The target is the pyrroloquinoline quinone biosynthesis peptide chaperone PqqD, from unclassified Rhodospirillales.

Target sequence: MNPALSEDGILVLPPWVRLRFDPVRGRHVLLAPERVLFPCPTAVAILERLGEGRRFGDLVETLAAEFDAPREVIARDVRAMMEDLLAQDFLTLRPSETVDG

Starting nanobody, numbered sequentially along the chain: QVQLQESGGGLVQAGGSLRLSCAASGSGVIIFKSGWYRQAPGKQREFVAISIFGSTTYAGSVKGRFTISRDNAKNTVYLQMNSLEPEDTAVYYCNVETWTGDYWGQGTQVTVSA

Predicted complex (target, then binder):
Amino acid sequence: MNPALSEDGILVLPPWVRLRFDPVRGRHVLLAPERVLFPCPTAVAILERLGEGRRFGDLVETLAAEFDAPREVIARDVRAMMEDLLAQDFLTLRPSETVDG
Amino acid sequence: QVQLQESGGGLVQAGGSLRLSCAASGSGVIIFKSGWYRQAPGKQREFVAISIFGSTTYAGSVKGRFTISRDNAKNTVYLQMNSLEPEDTAVYYCNVETWTGDYWGQGTQVTVSA
């Protein structure tokens, strides 16, 4: 399966994945059944901006403004992270409407 | 996991230039933030240059003389140091932050002679 992430893809943490702060380790953890990742602070900031679901293009625009950074660089780097999370089932694309056919 | 390999340090006369390199290798290397720090004898490690998504910030003492850059194809971070002064003498450390890890180089000595 090769889910391509488009500008219009809506990214959401699935209900079995949680981002939480671990006070013993002093860092955030991204928890799933039988798996854990340790996102860096920048990655945590990105994940926190997903909310209840976020369009990829809007996420990129928000981050480009926040970091005062070129949209192209943000889009490339954040897409690579999102595709990695999608492949590992730490993230899902909200089902699109019937447009995708 | 990511491994860093620094290079480019050495001895240079004041007014000269050096280019430090920091090559990141490993699986899934996605660099969000990279930086250079330095530590002179008897001092605390200090920030030199940081790049977050290509947005750069420099310490006041090096602004206009040093340039941080990145080659995404090679996953390599550079520090171009021009107009070097004896006060730039220090061990320089590369820092790379991938989305799942924070990595530091072992340090490379830069010595600027008068």

All structures and effects on binding described here are computed predictions, not measurements.

Benchmarked against the starting design, the first parent, the binder's CDR2 variant Phe53→Ile ranks lower for predicted binding. Isoleucine keeps the ring's contacts with target Thr42, Phe67 and Ile74 but loses Asp77 and Val78. It is probably too small to span this patch.

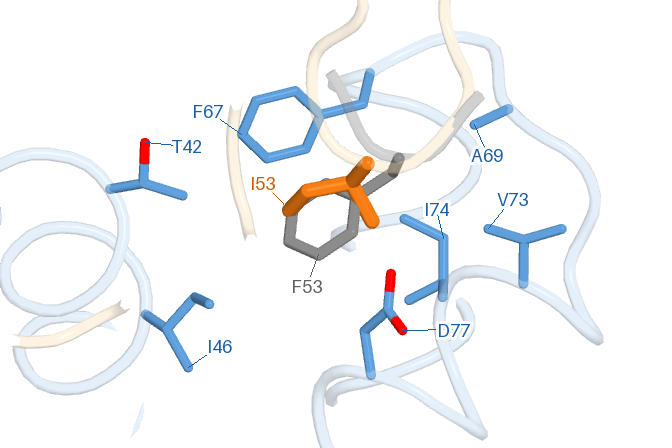
Phe53→Ile, with the old side chain gray, the new one orange, and target residues including Thr42, Phe67 and Ile74 blue. Each close-up shows one of several predicted models, with close polar atoms joined by dashes; the text counts only contacts that most of the models share.

Trp99→His, in CDR3, appears to impair predicted binding severely. Tryptophan lies against target Leu37, Pro39, Ala43, Met81 and Leu85, hydrogen-bonds to Asp84, and pairs its backbone with that of Cys40. The variant cannot be placed reliably, perhaps because a small polar ring covers this hydrophobic surface poorly.

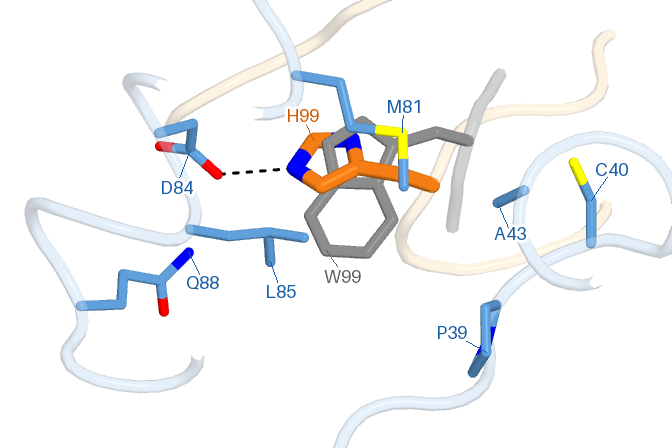
Trp99→His beside target Cys40, Met81, Asp84 and Leu85.

If Phe53→Tyr is introduced, the computed verdict is a large impairment. No dependable binding mode emerges. Since the only addition is a hydroxyl, the largely nonpolar site around target Phe67, Ile74 and Val78 may lack the room or a suitable partner for it.

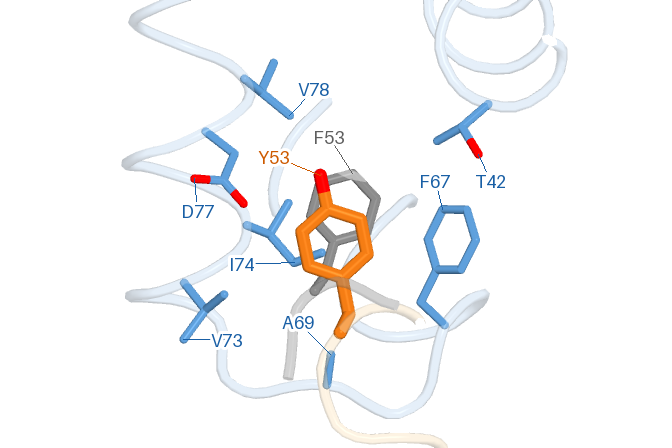
Phe53→Tyr among target Thr42, Phe67, Ile74 and Val78.

The predicted effect of Phe32→Ala + Phe53→Thr + Gly54→Gln is a sharp drop in target engagement. In the parent, CDR1's Phe32 rests on target Thr42, Ala43, Ile46, Asp77 and Met81, while Gly54 only grazes target Val73. The variant's placement is uncertain. Removing two aromatic rings is a plausible cause, though the mutations cannot be separated.

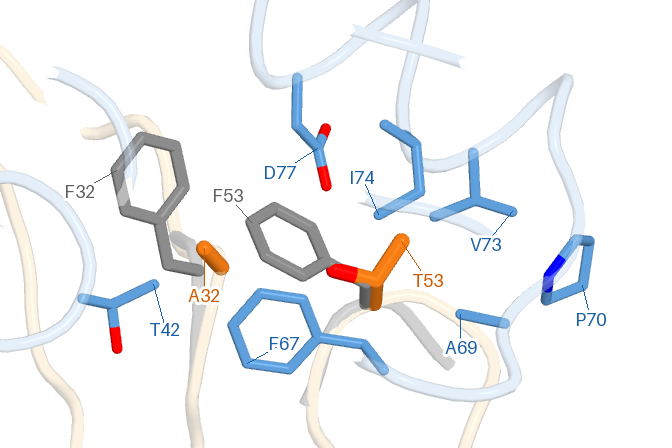
Phe53→Thr + Phe32→Ala laid onto the parent's pose, near target Thr42, Phe67 and Asp77.

It seems that Phe32→His + Ser55→Thr + Trp99→Glu is highly unfavorable to modelled binding. No convincing complex forms, so the fate of the hydrogen bond from binder Ser55 to the backbone of target Asp68 is unknown. Two hydrophobic side chains become polar, and the glutamate could also be repelled by target Asp84.

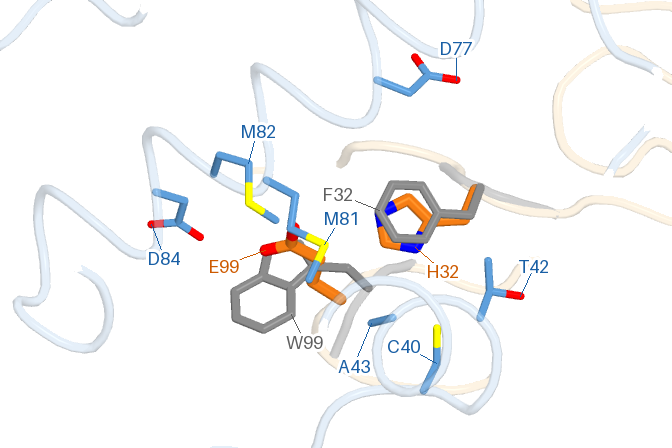
Trp99→Glu + Phe32→His laid onto the parent's pose, near target Cys40, Met81 and Asp84.

Against the parent, Ile30→Leu + Ile52→Trp + Gly54→His + Ser55→Glu ranks far lower for predicted binding. The parent's Ile30 touches target Ala80, and its Ile52 meets target Phe67. Three larger side chains might crowd CDR2, but without a trustworthy pose the cause stays open.

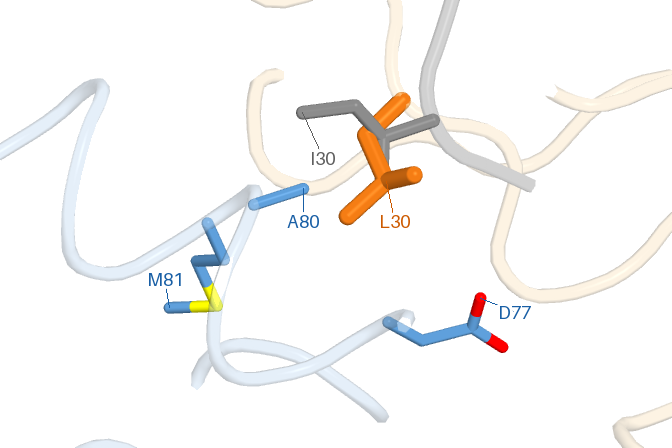
Ile30→Leu beside target Asp77, Ala80 and Met81.

Trp99→Tyr appears to improve predicted binding, and the variant becomes the parent. Tyrosine keeps the hydrogen bonds to target Cys40 and Asp84 and the contacts with Ala43, Met81 and Leu85. It gives up target Leu37 and Pro39 while settling against Asp84. An aromatic ring tipped with a hydrogen-bond donor seems well matched to a hydrophobic patch bordered by a carboxylate.

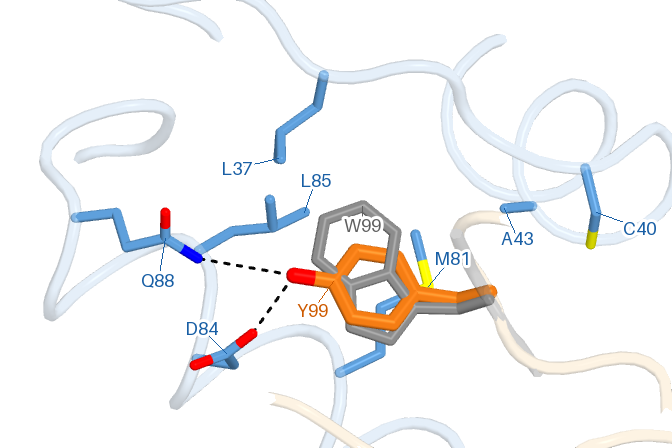
Trp99→Tyr among target Leu37, Cys40, Met81, Asp84 and Leu85.

With Ile30→Pro in CDR1, the computed verdict is impairment. Proline retains target Ala80 but loses Asp84, and binder Tyr99 no longer meets target Ala43. Reduced packing along the target helix that carries Asp84 may account for the decline.

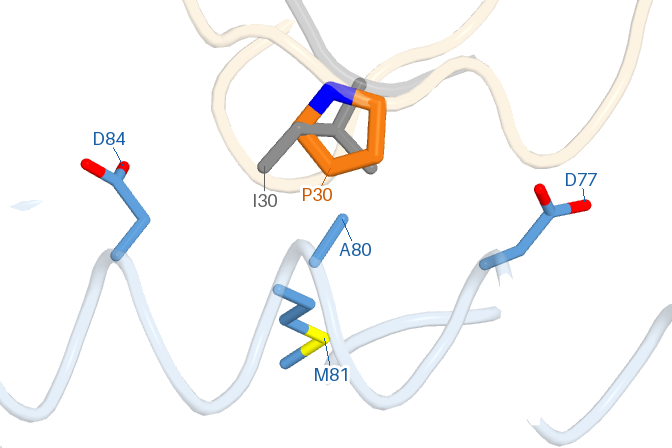
Ile30→Pro beside target Asp77, Ala80, Met81 and Asp84.

For Gly28→His + Phe32→His + Phe53→Val + Thr100→Arg, predicted engagement is greatly reduced. The parent's Gly28 only brushes target Asp84, and its Thr100 skims target Arg27 and the stretch from Leu37 to Cys40. The variant finds no reliable pose. Losing both well-packed phenylalanines is a likely, but unisolated, explanation.

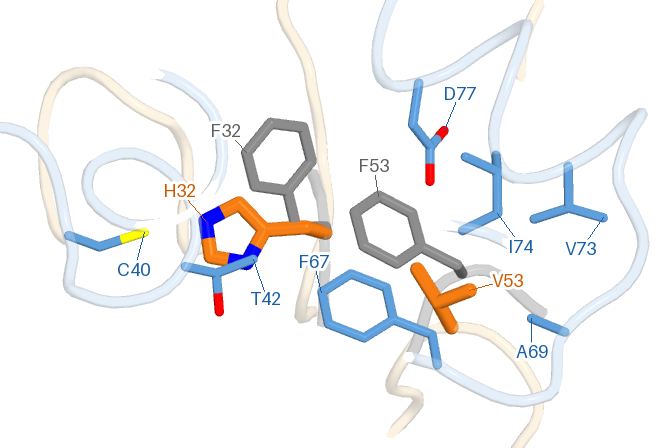
Phe32→His + Phe53→Val near target Thr42, Phe67, Ile74 and Asp77.

Placed in the parent, Ile30→Phe + Ile52→Tyr + Tyr99→Ile seems strongly unfavorable to modelled binding. Ile99 still touches target Met81 and Leu85 but makes neither of tyrosine's hydrogen bonds. Binder position 30 loses target Asp84, and binder Phe32 loses target Asp77. Tyr52 adds a contact with target Thr42 and binder Gly101 gains a backbone hydrogen bond to target Phe38, but these evidently do not compensate.

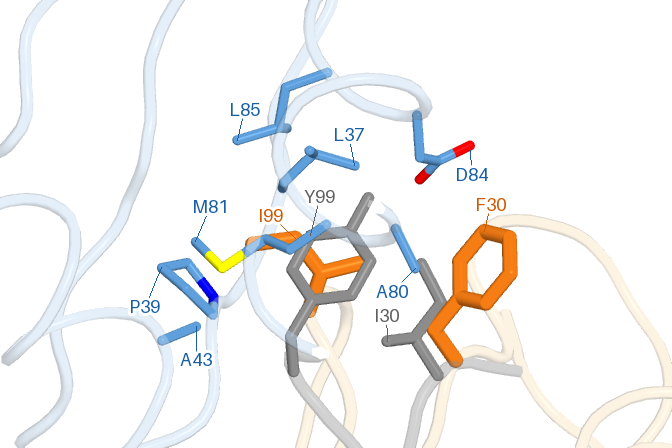
Tyr99→Ile + Ile30→Phe near target Ala80, Met81, Asp84 and Leu85.

Compared with the parent, Val29→Leu + Ile30→Pro + Thr98→Ile ranks higher for predicted binding, and all three mutations are carried forward. Leu29 reaches target Asp84, where valine had no steady contact, while Pro30 sits on target Asp77 and Ala80. Binder position 98 still only grazes target Cys40, but neighboring Glu97 gains contact with target Pro41 and a hydrogen bond to the backbone of Thr42. Leucine may replace the contact that proline gives up, although this trial cannot apportion credit.

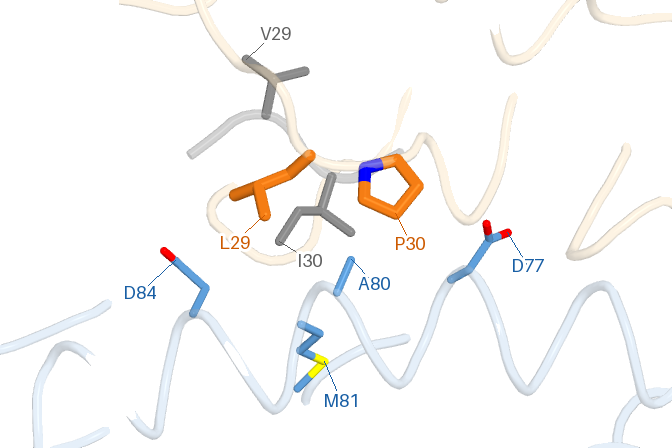
Ile30→Pro + Val29→Leu beside target Asp77, Ala80, Met81 and Asp84.

Lys33→Ala + Ser34→Ala + Glu97→Gln + Asp102→Glu appears to improve predicted binding and gives the next parent. In CDR3, Gln97 preserves glutamate's packing with target Cys40 and Pro41 and its hydrogen bonds to Thr42, so these seem not to need a charge. Glu102 newly reaches target Pro41, while the CDR1 alanines make little or no contact. Binder Tyr99 loses target Ala43, and a potentially repulsive approach between framework Arg70 and target Arg76 disappears. Any of the four mutations could contribute.

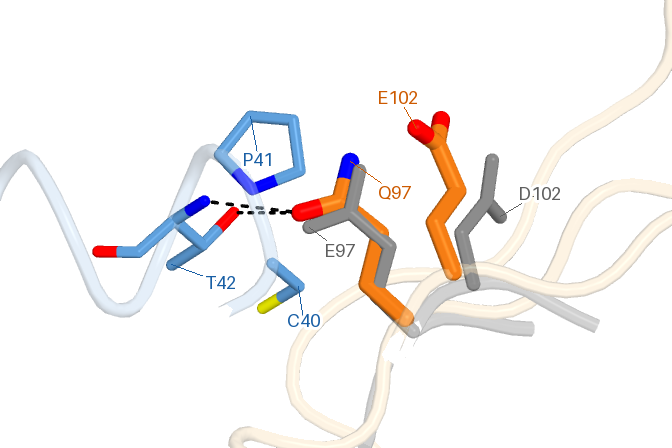
Glu97→Gln + Asp102→Glu beside target Cys40, Pro41 and Thr42.

If Ile98→Asn is introduced, binding is expected to suffer greatly. Both residues make only marginal contact with target Cys40, so the contacts do not explain the result. An effect on the shape or internal packing of CDR3 is possible.

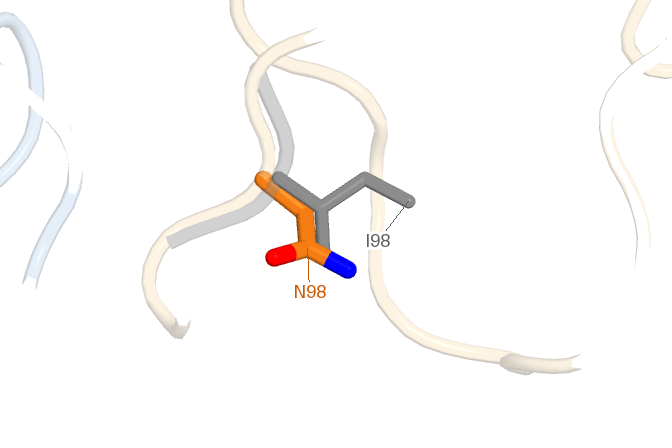
Ile98→Asn, with no target residue close enough to be drawn.

The modelled effect of Phe32→Gly + Ile52→Tyr + Tyr99→Phe is a steep loss of engagement. The combination removes the ring lying against target Ile46 and Met81, adds bulk beside target Phe67, and deletes the hydroxyl of binder Tyr99, which by now hydrogen-bonds to both target Asp84 and Gln88. The resulting complex is too uncertain to interpret.

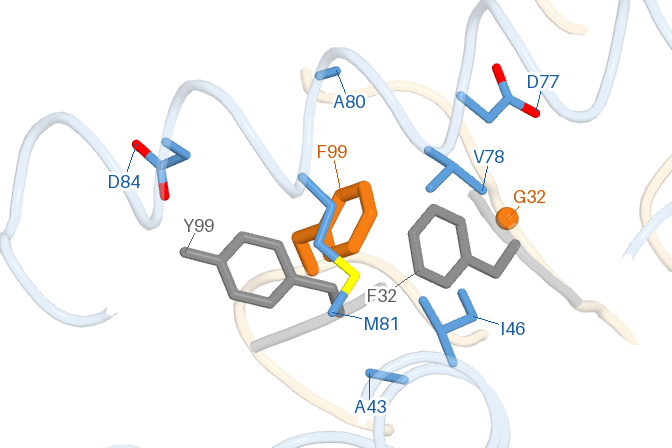
Tyr99→Phe + Phe32→Gly laid onto the parent's pose, near target Ile46, Met81 and Asp84.

It seems that Ile52→Phe + Phe53→Met + Gln97→Ala + Tyr99→Ser is very unfavorable to predicted binding. No credible pose is found. Both CDR2 residues packed against target Phe67 change, while CDR3 loses the side chains that reach target Thr42 and Asp84, so several anchors may weaken together.

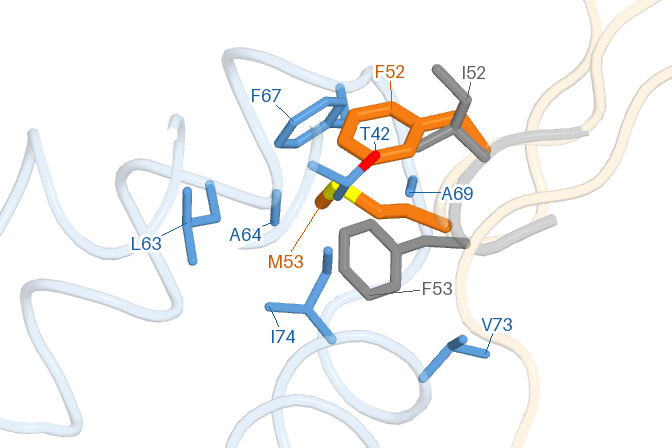
Phe53→Met + Ile52→Phe laid onto the parent's pose, near target Thr42, Phe67 and Ile74.

Benchmarked against the parent, Tyr99→Leu ranks far lower for predicted binding. Leucine keeps the backbone bond to target Cys40 and picks up Leu37, but loses Met81 and the hydrogen bonds to Asp84 and Gln88. Binder Leu29, Pro30 and Phe32 also shed contacts. Gains elsewhere, including a salt bridge from binder Arg70 to target Asp77, do not offset this. Hydrophobicity alone appears insufficient at position 99.

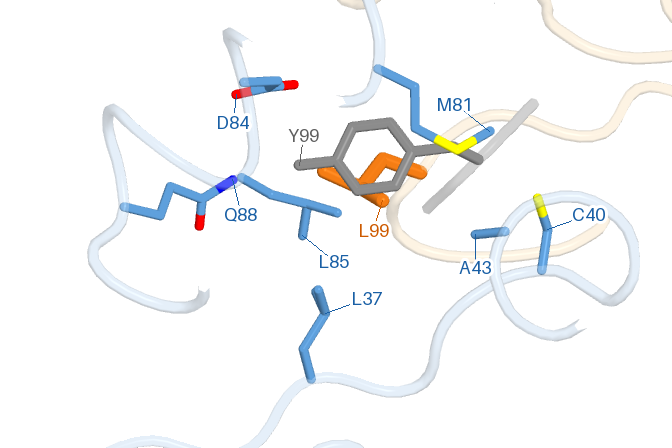
Tyr99→Leu among target Leu37, Cys40, Met81, Asp84 and Gln88.

Pro30→Leu appears to impair modelled binding. Leucine keeps target Asp77 and Ala80 and adds Met81, but binder Leu29 loses target Asp84 and binder Phe53 loses target Val78. The larger residue, or the freer backbone, may shift how the loops sit.

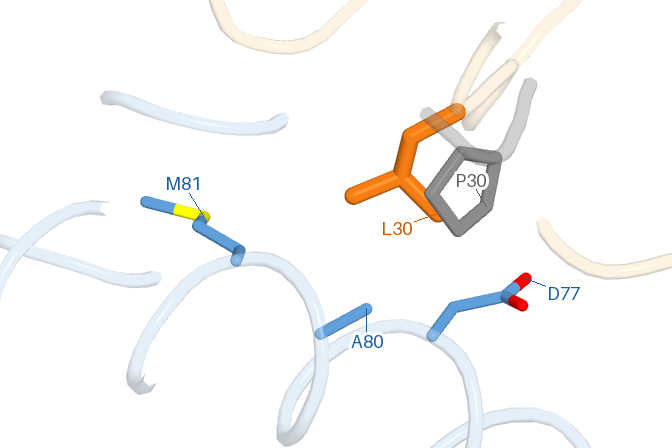
Pro30→Leu beside target Asp77, Ala80 and Met81.

With Ile52→Thr, the computed verdict is essentially no change, and the parent keeps isoleucine. Both β-branched side chains lie against target Phe67, suggesting that this contact tolerates a smaller, more polar residue.

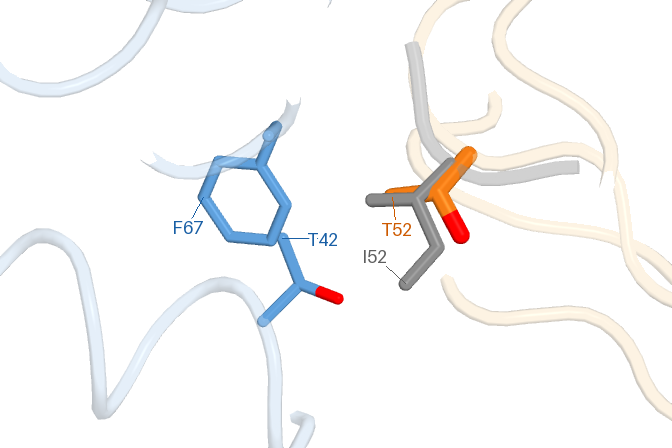
Ile52→Thr beside target Thr42 and Phe67.

For Tyr99→Phe alone, predicted engagement is reduced relative to the parent. Packing with target Met81, Asp84 and Leu85 survives, as does the backbone bond to Cys40, but the hydrogen bonds to Asp84 and Gln88 go. Binder Leu29 and Phe53 also lose target Asp84 and Val78, respectively. The penalty is milder than with leucine, which suggests that both ring and hydroxyl contribute.

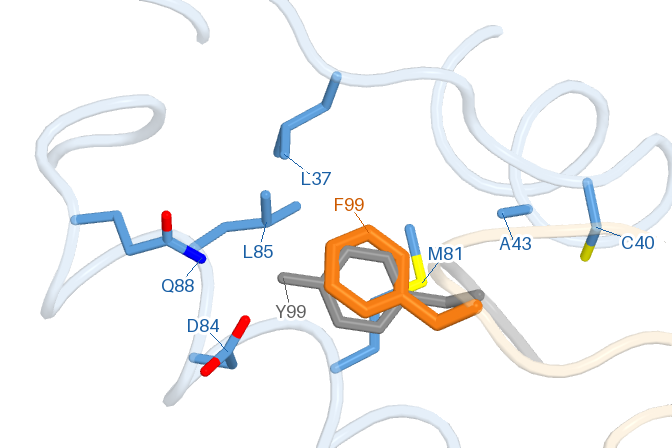
Tyr99→Phe among target Cys40, Met81, Asp84, Leu85 and Gln88.

The best design overall carries Val29→Leu + Ile30→Pro + Lys33→Ala + Ser34→Ala + Glu97→Gln + Thr98→Ile + Trp99→Tyr + Asp102→Glu. It ranks far above the start for predicted binding, and its interface is modelled with confidence.

Final sequence: QVQLQESGGGLVQAGGSLRLSCAASGSGLPIFAAGWYRQAPGKQREFVAISIFGSTTYAGSVKGRFTISRDNAKNTVYLQMNSLEPEDTAVYYCNVQIYTGEYWGQGTQVTVSA

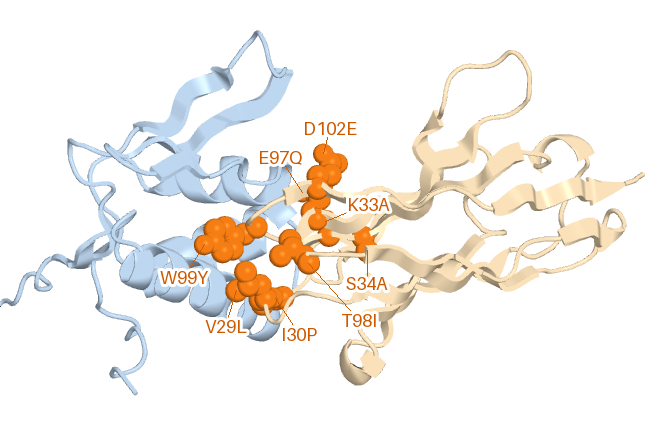
The whole final complex, with the target pale blue, the binder pale orange, and side chains that differ from the start as orange spheres.

The predictions favor a binder built on three aromatic residues. Position 99 does best with tyrosine, whose ring covers target Met81 and Leu85, whose hydroxyl reaches Asp84 and Gln88, and whose backbone pairs with Cys40. Position 53 favors phenylalanine against target Phe67, Ile74 and Val78, over both isoleucine and tyrosine. Binder Phe32 bridges the target's Thr42–Ile46 and Asp77–Met81 helical segments and looks worth keeping, although it is only ever replaced alongside other mutations.

Around these, the predictions favor binder Leu29 with Pro30 along target Asp77, Ala80 and Asp84, a hydrogen-bonding residue at 97 facing target Thr42, and binder Glu102 beside target Pro41, all gains made in combination. Binder position 98 prefers isoleucine to asparagine despite scant contact, and position 52 accepts isoleucine or threonine. The models argue against shrinking the aromatic anchors, adding a hydroxyl at 53 or removing it at 99, and introducing Pro30 on its own.